# A nanobody on a universal stress protein

Let's begin with the surface our binder covers: a patch of a universal stress protein from Thiothrix where helices, a loop and strands meet, with hydrophobic side chains set among charged ones. All the structures and binding outcomes here are computed; none is measured.

Here is the target: MYRYQHLLAPIDFSNSSINVVQRARELAEMYDARLTLLHVLEDVPLGIEPFGESTSLMLNEELRNQQRENAEKQMQSLIQQLNLPLSVEPAIKEGFATDTILEFAQHKNIDLIVIAHSGKKGFLGFLGSTANAVVKATQCDVLVMRDHVA

And here is the starting nanobody: QVQLVESGGGLVQAGGSLRLSCAASGRTLRDYSMGWFRQAPGKEREIVGAIIGGTTITYYADSVRGRVTISRDYAQNTVYLQMNSLKPEDTAVYYCAARGDGPNSELSSEGDYDYWGQGTQVTVSS

A model of the two together, with the target as the first chain:
């Protein structure tokens, strides 16, 4: 089996992330391929946070470090919860989601992206628009996973 | 040039604990993933666990999951492997290794690691 060698699963730690990771893991095992889990710490114009609106307007290195630490904790929790093998490598990058996913995929020679159809949380279904943009712009194969039916 | 030096090995009874250290010199390895590997007599070298470069995210092999913890001290340029509930089958030479970020890299692939220490012996008696 030679079609896929390195899969990428962009995740936002939503409820759909578990299903995306499990499917990507199954596919990676099927193809004897590597799998990278990517979380993008988004750069939003206003830096919206659940606390303090005045601190969101400033370039606050401490606040950014807290966001990074929280993402690392969530990634670690996911790895432990799913008992992910050492062949599954996590990555955390900063930037705009679509651009960062596409740049990462090119840099790491990703040949299949497994991504959730919709992000039901956050900024106006942000992950849903990300999936559409990735499908339109990427040069590799994309598997768009639908969430479980309500 | 980068040198990695392991220390903290020794003889311990089953059920005991050891803390291994891997001190780096020559340059900082902040963005390098750091792996701990081990090689028992007559066996192939195998990964024990790794800490992802630039993060606190750690992975562990199934054989040691729940019994080991990897941590990093950037100020001392040192990585630690805390081992608890040691078993005779943990007897091996333990190596630390550093891997840069590049295309097609894997945490468990020893061939992807750029720098290696000379190893420290851990012996677990029953």
């Amino acid at each position: 089996m030679y079609r896929y060698q390195h899969l990428l699963a962009p995740i936002d730690f939503s409820n759909s992330s578990i299903n995306v990771v499990q499917r990507a893991r199954e596919l990676a095992e099927m193809y004897d391929a590597r799998l990278t889990l990517l979380h993008v710490l988004e750069d939003v114009p206003l830096g919206i946070e659940p606390f303090g609106e005045s601190t969101s307007l400033m370039l606050n290195e401490e606040l950014r470090n807290q966001q990074r630490e929280n993402a690392e904790k969530q990634m670690q929790s996911l790895i432990q919860q799913l008992n992910l093998p050492l062949s599954v490598e996590p990555a955390i990058k900063e930037g705009f989601a679509t651009d960062t996913i596409l740049e990462f995929a090119q840099h790491k020679n990703i040949d299949l992206i497994v991504i959730a159809h919709s992000g039901k949380k956050g900024f106006l279904g942000f992950l849903g628009s990300t999936a559409n943009a990735v499908v339109k712009a990427t040069q590799c194969d994309v598997l768009v996973m639908r969430d479980h039916v309500a | 040039q980068v040198q990695l030096v392991e220390s903290g090995g020794g003889l311990v009874q089953a059920g005991g604990s050891l803390r291994l250290s891997c001190a780096a010199s020559g340059r900082t390895l902040r963005d390098y993933s750091m792996g701990w590997f081990r090689q028992a007599p007559g066996k192939e070298r195998e990964i024990v666990g790794a800490i992802i470069g630039g993060t606190t995210i750690t992975y562990y092999a199934d054989s040691v999951r729940g019994r080991v913890t990897i941590s990093r001290d950037y100020a001392q340029n040192t990585v630690y492997l805390q081992m608890n509930s040691l078993k005779p089958e943990d007897t091996a030479v333990y190596y630390c290794a550093a891997r840069g970020d590049g295309p097609n890299s894997e945490l468990s692939s020893e061939g992807d690691y750029d720098y290696w220490g000379q190893g420290t012996q851990v012996t677990v008696s029953s």

Numbering runs sequentially along each chain, without an antibody scheme. The binder's CDR2 lies across target E72, Q76 and the stretch from L84 to I92, while CDR3 reaches target R34, E89 and K108. Each mutant changes the best design so far, the reference, and is compared with it.

## T to S at position 55, D to I at position 101

This pair is predicted to leave the binder holding the target far less tightly. Binder T55 rests against target E72, and D101 forms a salt bridge with target K108, which isoleucine cannot do. The mutant has no reliable pose, so we cannot trace its contacts.

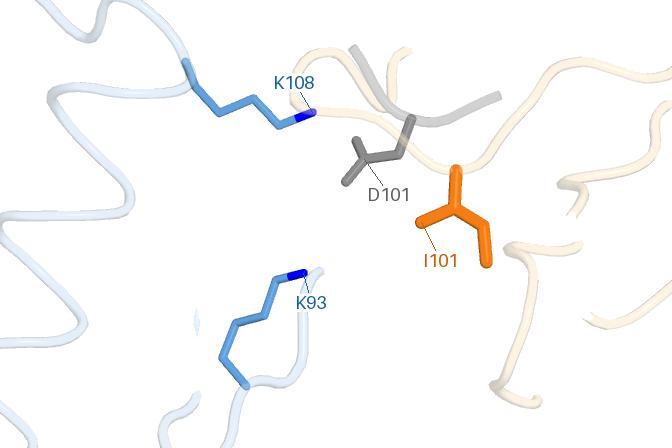
Binder I101 is overlaid on the reference pose near target K93 and K108, with old side chains gray, new ones orange and target residues blue. These views use one predicted model apiece and draw its polar contacts as dashes; the description keeps to bonds found in a majority of the models.

## P to W at position 103, L to T at position 107

Checked in silico, these changes look like a major downgrade, with no dependable pose. Binder P103 grazes target H107, K108 and N109, and L107 leans on target E89. Tryptophan adds bulk and threonine removes nonpolar surface; either could hurt.

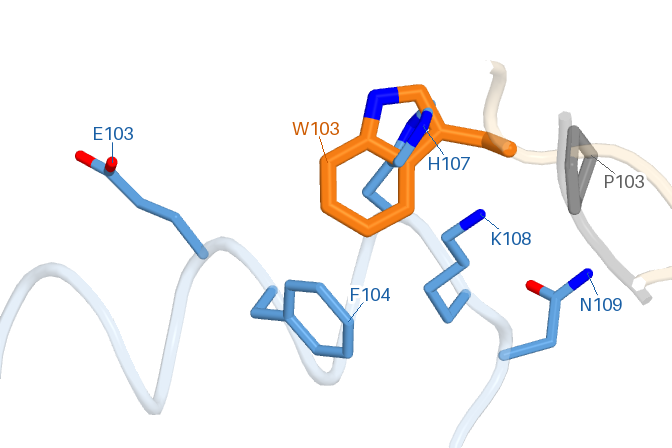
Binder W103 is overlaid on the reference pose near target H107, K108 and N109.

## G to A at position 54, T to S at position 56

The short version: much worse predicted binding, and an uncertain pose. Binder G54 brushes target E72, and T56 hydrogen-bonds to it. Serine keeps the hydroxyl, so perhaps the trouble is a backbone that needs glycine.

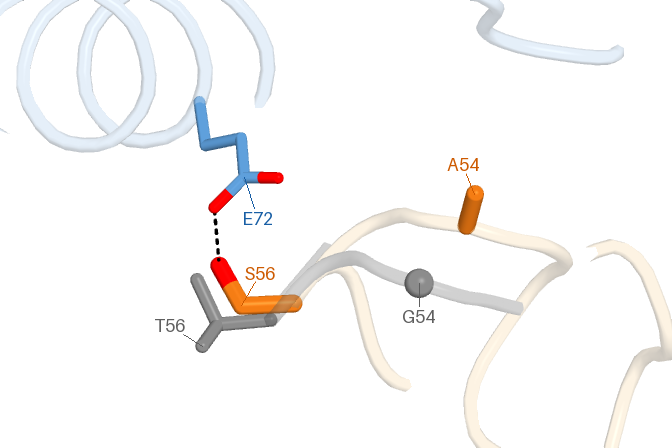
Binder A54 and S56 appear beside target E72.

## T to H at position 55, N to D at position 104

This pair seems strongly unfavorable to predicted binding. Binder T55 touches target E72, and N104 hydrogen-bonds to target R34. Aspartate might suit an arginine, yet no trustworthy pose emerges, and the old contacts don't explain why.

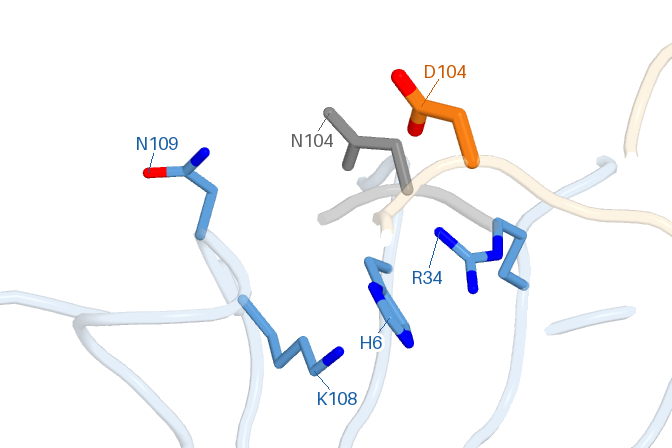
Binder D104 appears with target R34, K108 and N109.

## I to T at position 57, Y to R at position 59

The model says these changes greatly weaken the interface, leaving the pose unresolved. Binder I57 sits against target E72, M75, P90 and I92, while Y59 spreads over target I79, L86, V88 and their neighbors. A hydroxyl and a charge plausibly suit this greasy surface poorly.

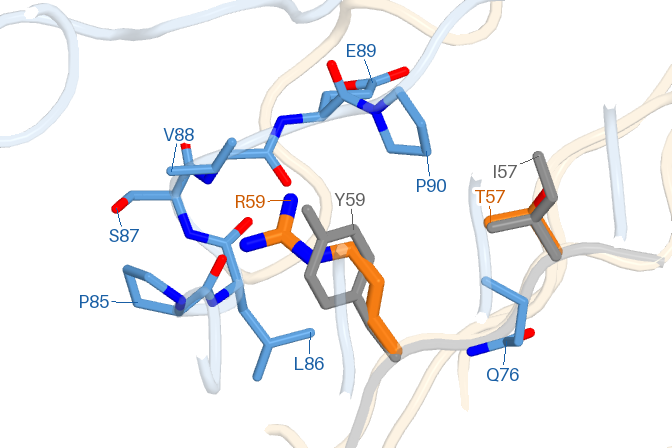
Binder R59 and T57 are overlaid on the reference pose near target Q76, L86, V88 and P90.

## E to F at position 106, S to I at position 108

This mutant is predicted to bind more tightly, and it becomes our reference. Binder E106 lies against target R34; phenylalanine also reaches target S87 and E89. Binder S108 only skims target L86, whereas isoleucine settles onto it. The added nonpolar contact apparently outweighs binder N104 losing its side-chain hold on target R34.

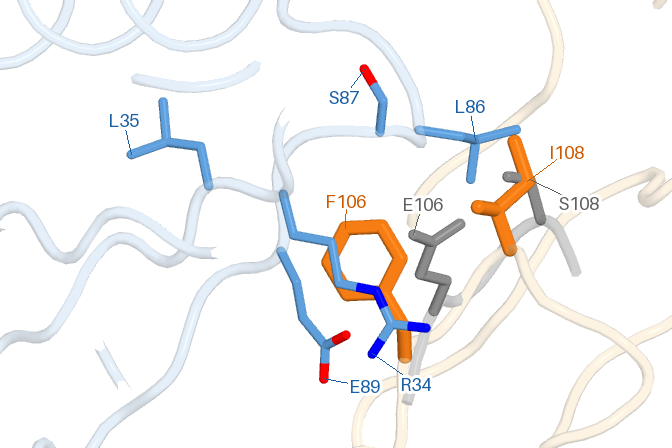
Binder F106 and I108 appear with target R34, L86, S87 and E89.

## G to T at position 54, P to A at position 103

In silico, this looks like a steep downgrade, without a credible pose. Binder G54 lies near target E72, and P103 now rests on target H107. Glycine and proline both shape loops, so either change may distort one.

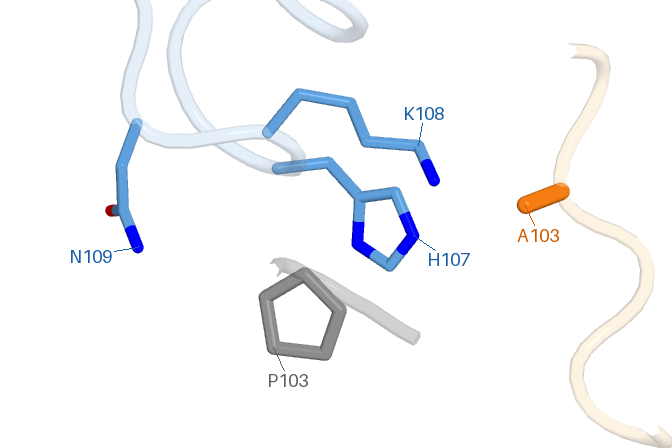
Binder A103 is overlaid on the reference pose near target H107, K108 and N109.

## I to P at position 52, S to D at position 105

In short, the predicted binding is far weaker, with no settled pose. Binder I52 contacts target P90, and S105 lightly touches target R34 and K108. Aspartate would complement those charges, but proline removes a backbone hydrogen-bond donor and may disrupt CDR2.

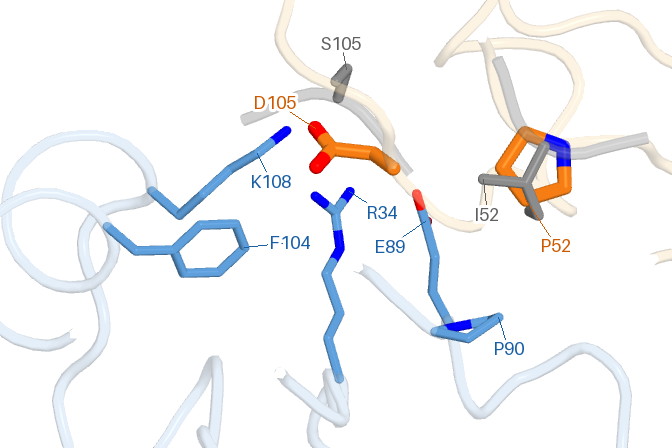
Binder D105 and P52 are overlaid on the reference pose near target R34, P90 and K108.

## I to T at position 52, Y to L at position 59

These changes seem highly unfavorable to modelled binding, and the pose is unclear. Threonine offers target P90 less nonpolar surface than binder I52 does. Leucine cannot make the hydrogen bond from binder Y59 to the backbone of target V88. Either loss could matter.

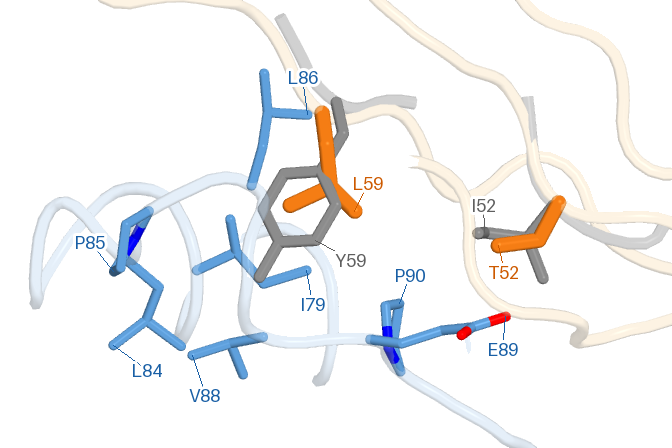
Binder L59 and T52 appear with target I79, L86, V88 and P90.

## Y to N at position 59, G to R at position 100

The model says this pair strengthens the interface, so we carry both forward. Binder N59 keeps tyrosine's contacts with target I79 and L86, and trades the bond to target V88 for bonds to the backbone of target L84 and P85. Its compact amide may suit that loop.

Neither residue at binder position 100 touches the target steadily. The pose shifts: binder F106 gains target I79 and L86, while the salt bridges to target E89 and K108 disappear. We cannot credit either change alone.

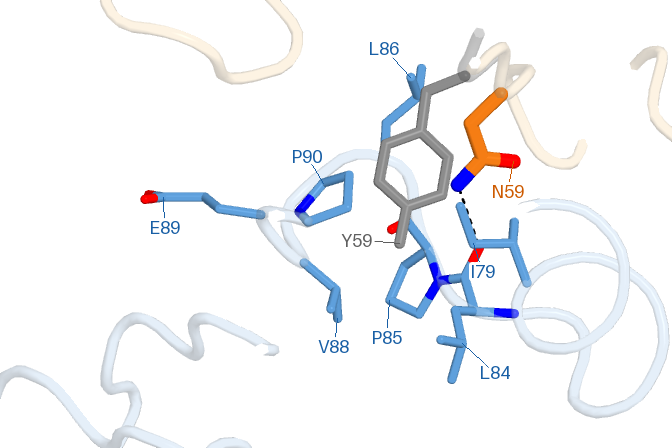
Binder N59 appears with target I79, L84, P85 and L86.

## T to G at position 56, T to Q at position 58

This mutant is expected to bind about as tightly, and the reference stays. Binder G56 gives up threonine's hydrogen bonds to target E72, while Q58 keeps only the backbone bond to target Q76. Both threonine hydroxyls therefore seem dispensable here.

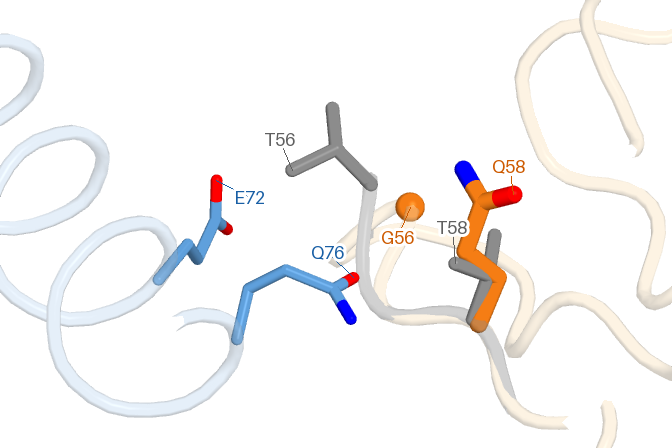
Binder Q58 and G56 appear with target E72 and Q76.

## A to F at position 50, R to L at position 99

Checked in silico, this looks like an upgrade, and it becomes the reference. Binder A50 scarcely reaches target L86; phenylalanine covers both L86 and P90, plausibly filling a hydrophobic gap. Neither R nor L at binder position 99 makes steady contact, though an indirect effect is possible. The pose shifts again: binder I57 gains target P90 and I92, while F106 leaves target I79 and L86.

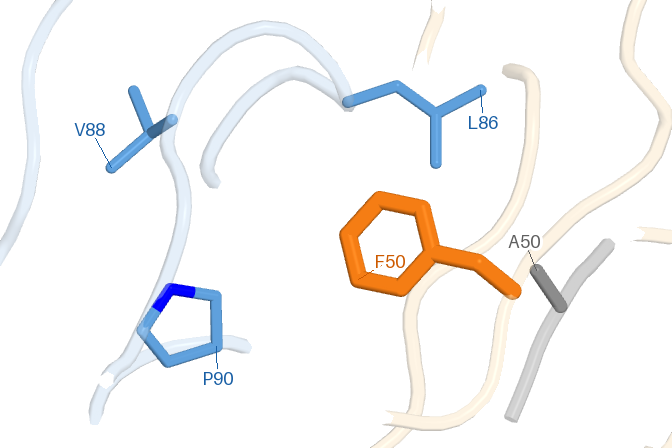
Binder F50 appears with target L86, V88 and P90.

## I to V at position 57, I to L at position 108

The short version: likely no change in predicted binding, so we keep the reference. Binder V57 loses target I92 but retains E72, M75 and P90. Binder L108 touches target L86 and S87, as isoleucine does. Similar hydrophobic shapes apparently serve equally well.

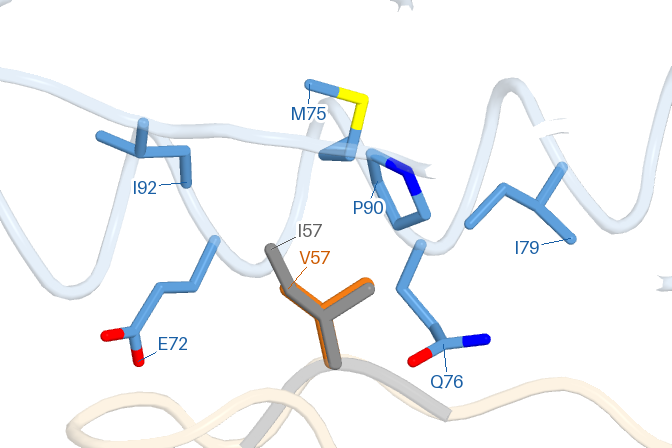
Binder V57 appears with target E72, M75, P90 and I92.

## F to Y at position 50, F to D at position 106

This pair seems inconsequential for predicted binding, and we leave it behind. Binder Y50 trades contact with target P90 for hydrogen bonds to the backbone of target L86 and V88. Binder D106 gains a salt bridge with target R34 but loses target S87 and E89, and binder D101 approaches the like-charged E89. Gains and losses may cancel.

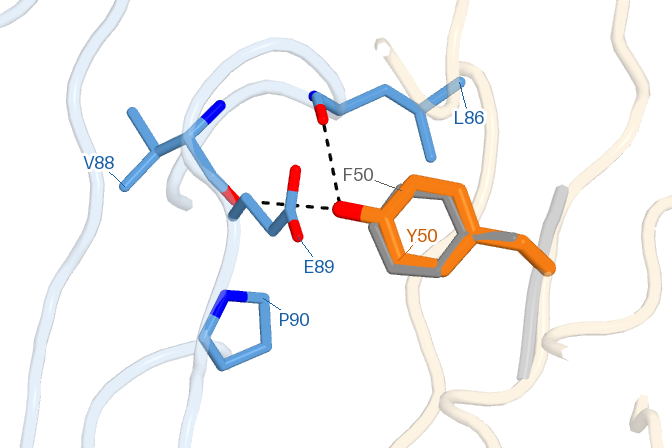
Binder Y50 appears with target L86, V88 and P90.

## D to Q at position 101, S to K at position 105

The model says the interface stays about as strong, so the reference stands. Binder D101, which in this reference again pairs with target K108, gives way to a neutral hydrogen bond from Q101. Binder K105 loses serine's bonds to target R34 and K108. New bonds, from binder N104 to target N109 and binder S109 to target R34, may compensate.

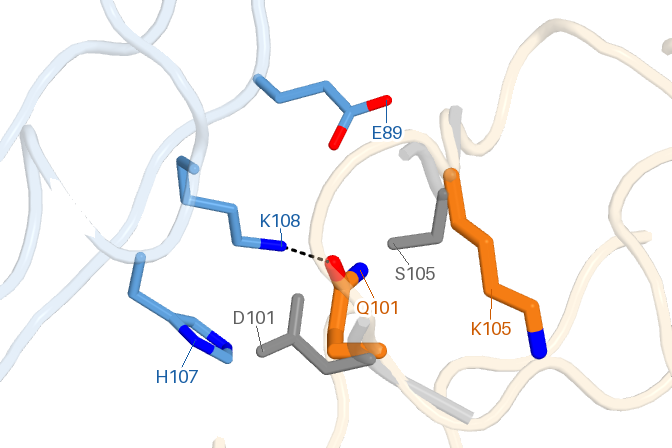
Binder K105 and Q101 appear with target E89, H107 and K108.

## F to Y at position 50, T to V at position 58

Predicted binding is about as tight, and the reference is unchanged. Binder Y50 again swaps target P90 for bonds to the backbone of target L86 and V88. Binder V58 lacks threonine's hydroxyl but keeps the backbone bond to target Q76, which may be enough.

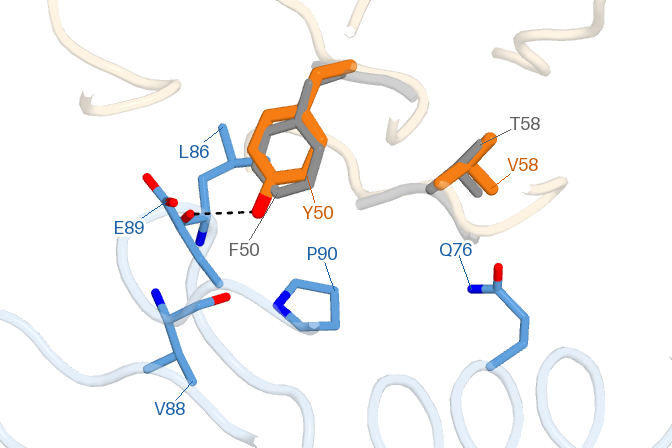
Binder Y50 and V58 appear with target Q76, L86 and V88.

## What this target wants

Our best design carries F50, N59, L99, R100, F106 and I108. It is predicted to bind far better than the start, with a confidently modelled interface.

Here is its sequence: QVQLVESGGGLVQAGGSLRLSCAASGRTLRDYSMGWFRQAPGKEREIVGFIIGGTTITNYADSVRGRVTISRDYAQNTVYLQMNSLKPEDTAVYYCAALRDGPNSFLISEGDYDYWGQGTQVTVSS

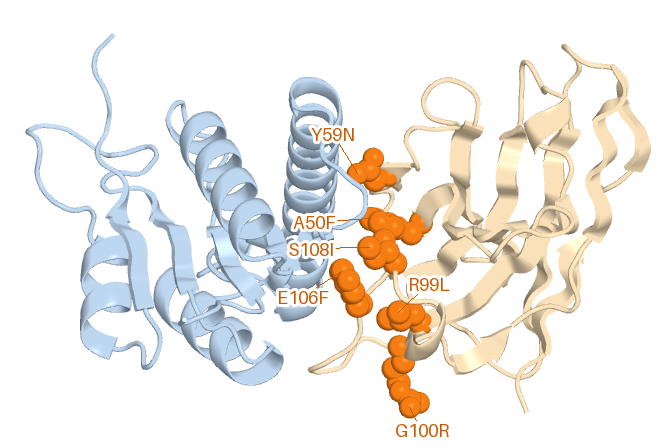
The final complex has the target in pale blue, the binder in pale orange and the changed side chains as orange spheres.

The predictions favor hydrophobic cover around target L86 and P90: an aromatic at binder position 50, isoleucine at 52, and branched nonpolar side chains at 57 and 108. At binder position 59 they favor asparagine, bonding to the target loop's backbone, and at 106 phenylalanine against target R34, though aspartate is tolerated alongside Y50.

The polar rim looks more forgiving: binder positions 56, 58, 101 and 105 each accept a substitute at little predicted cost. The predictions argue against replacing binder I52, G54, T55 or P103, since every mutant that does so fares far worse. Each of those mutants carries a second change, however, so no single position is shown to be responsible.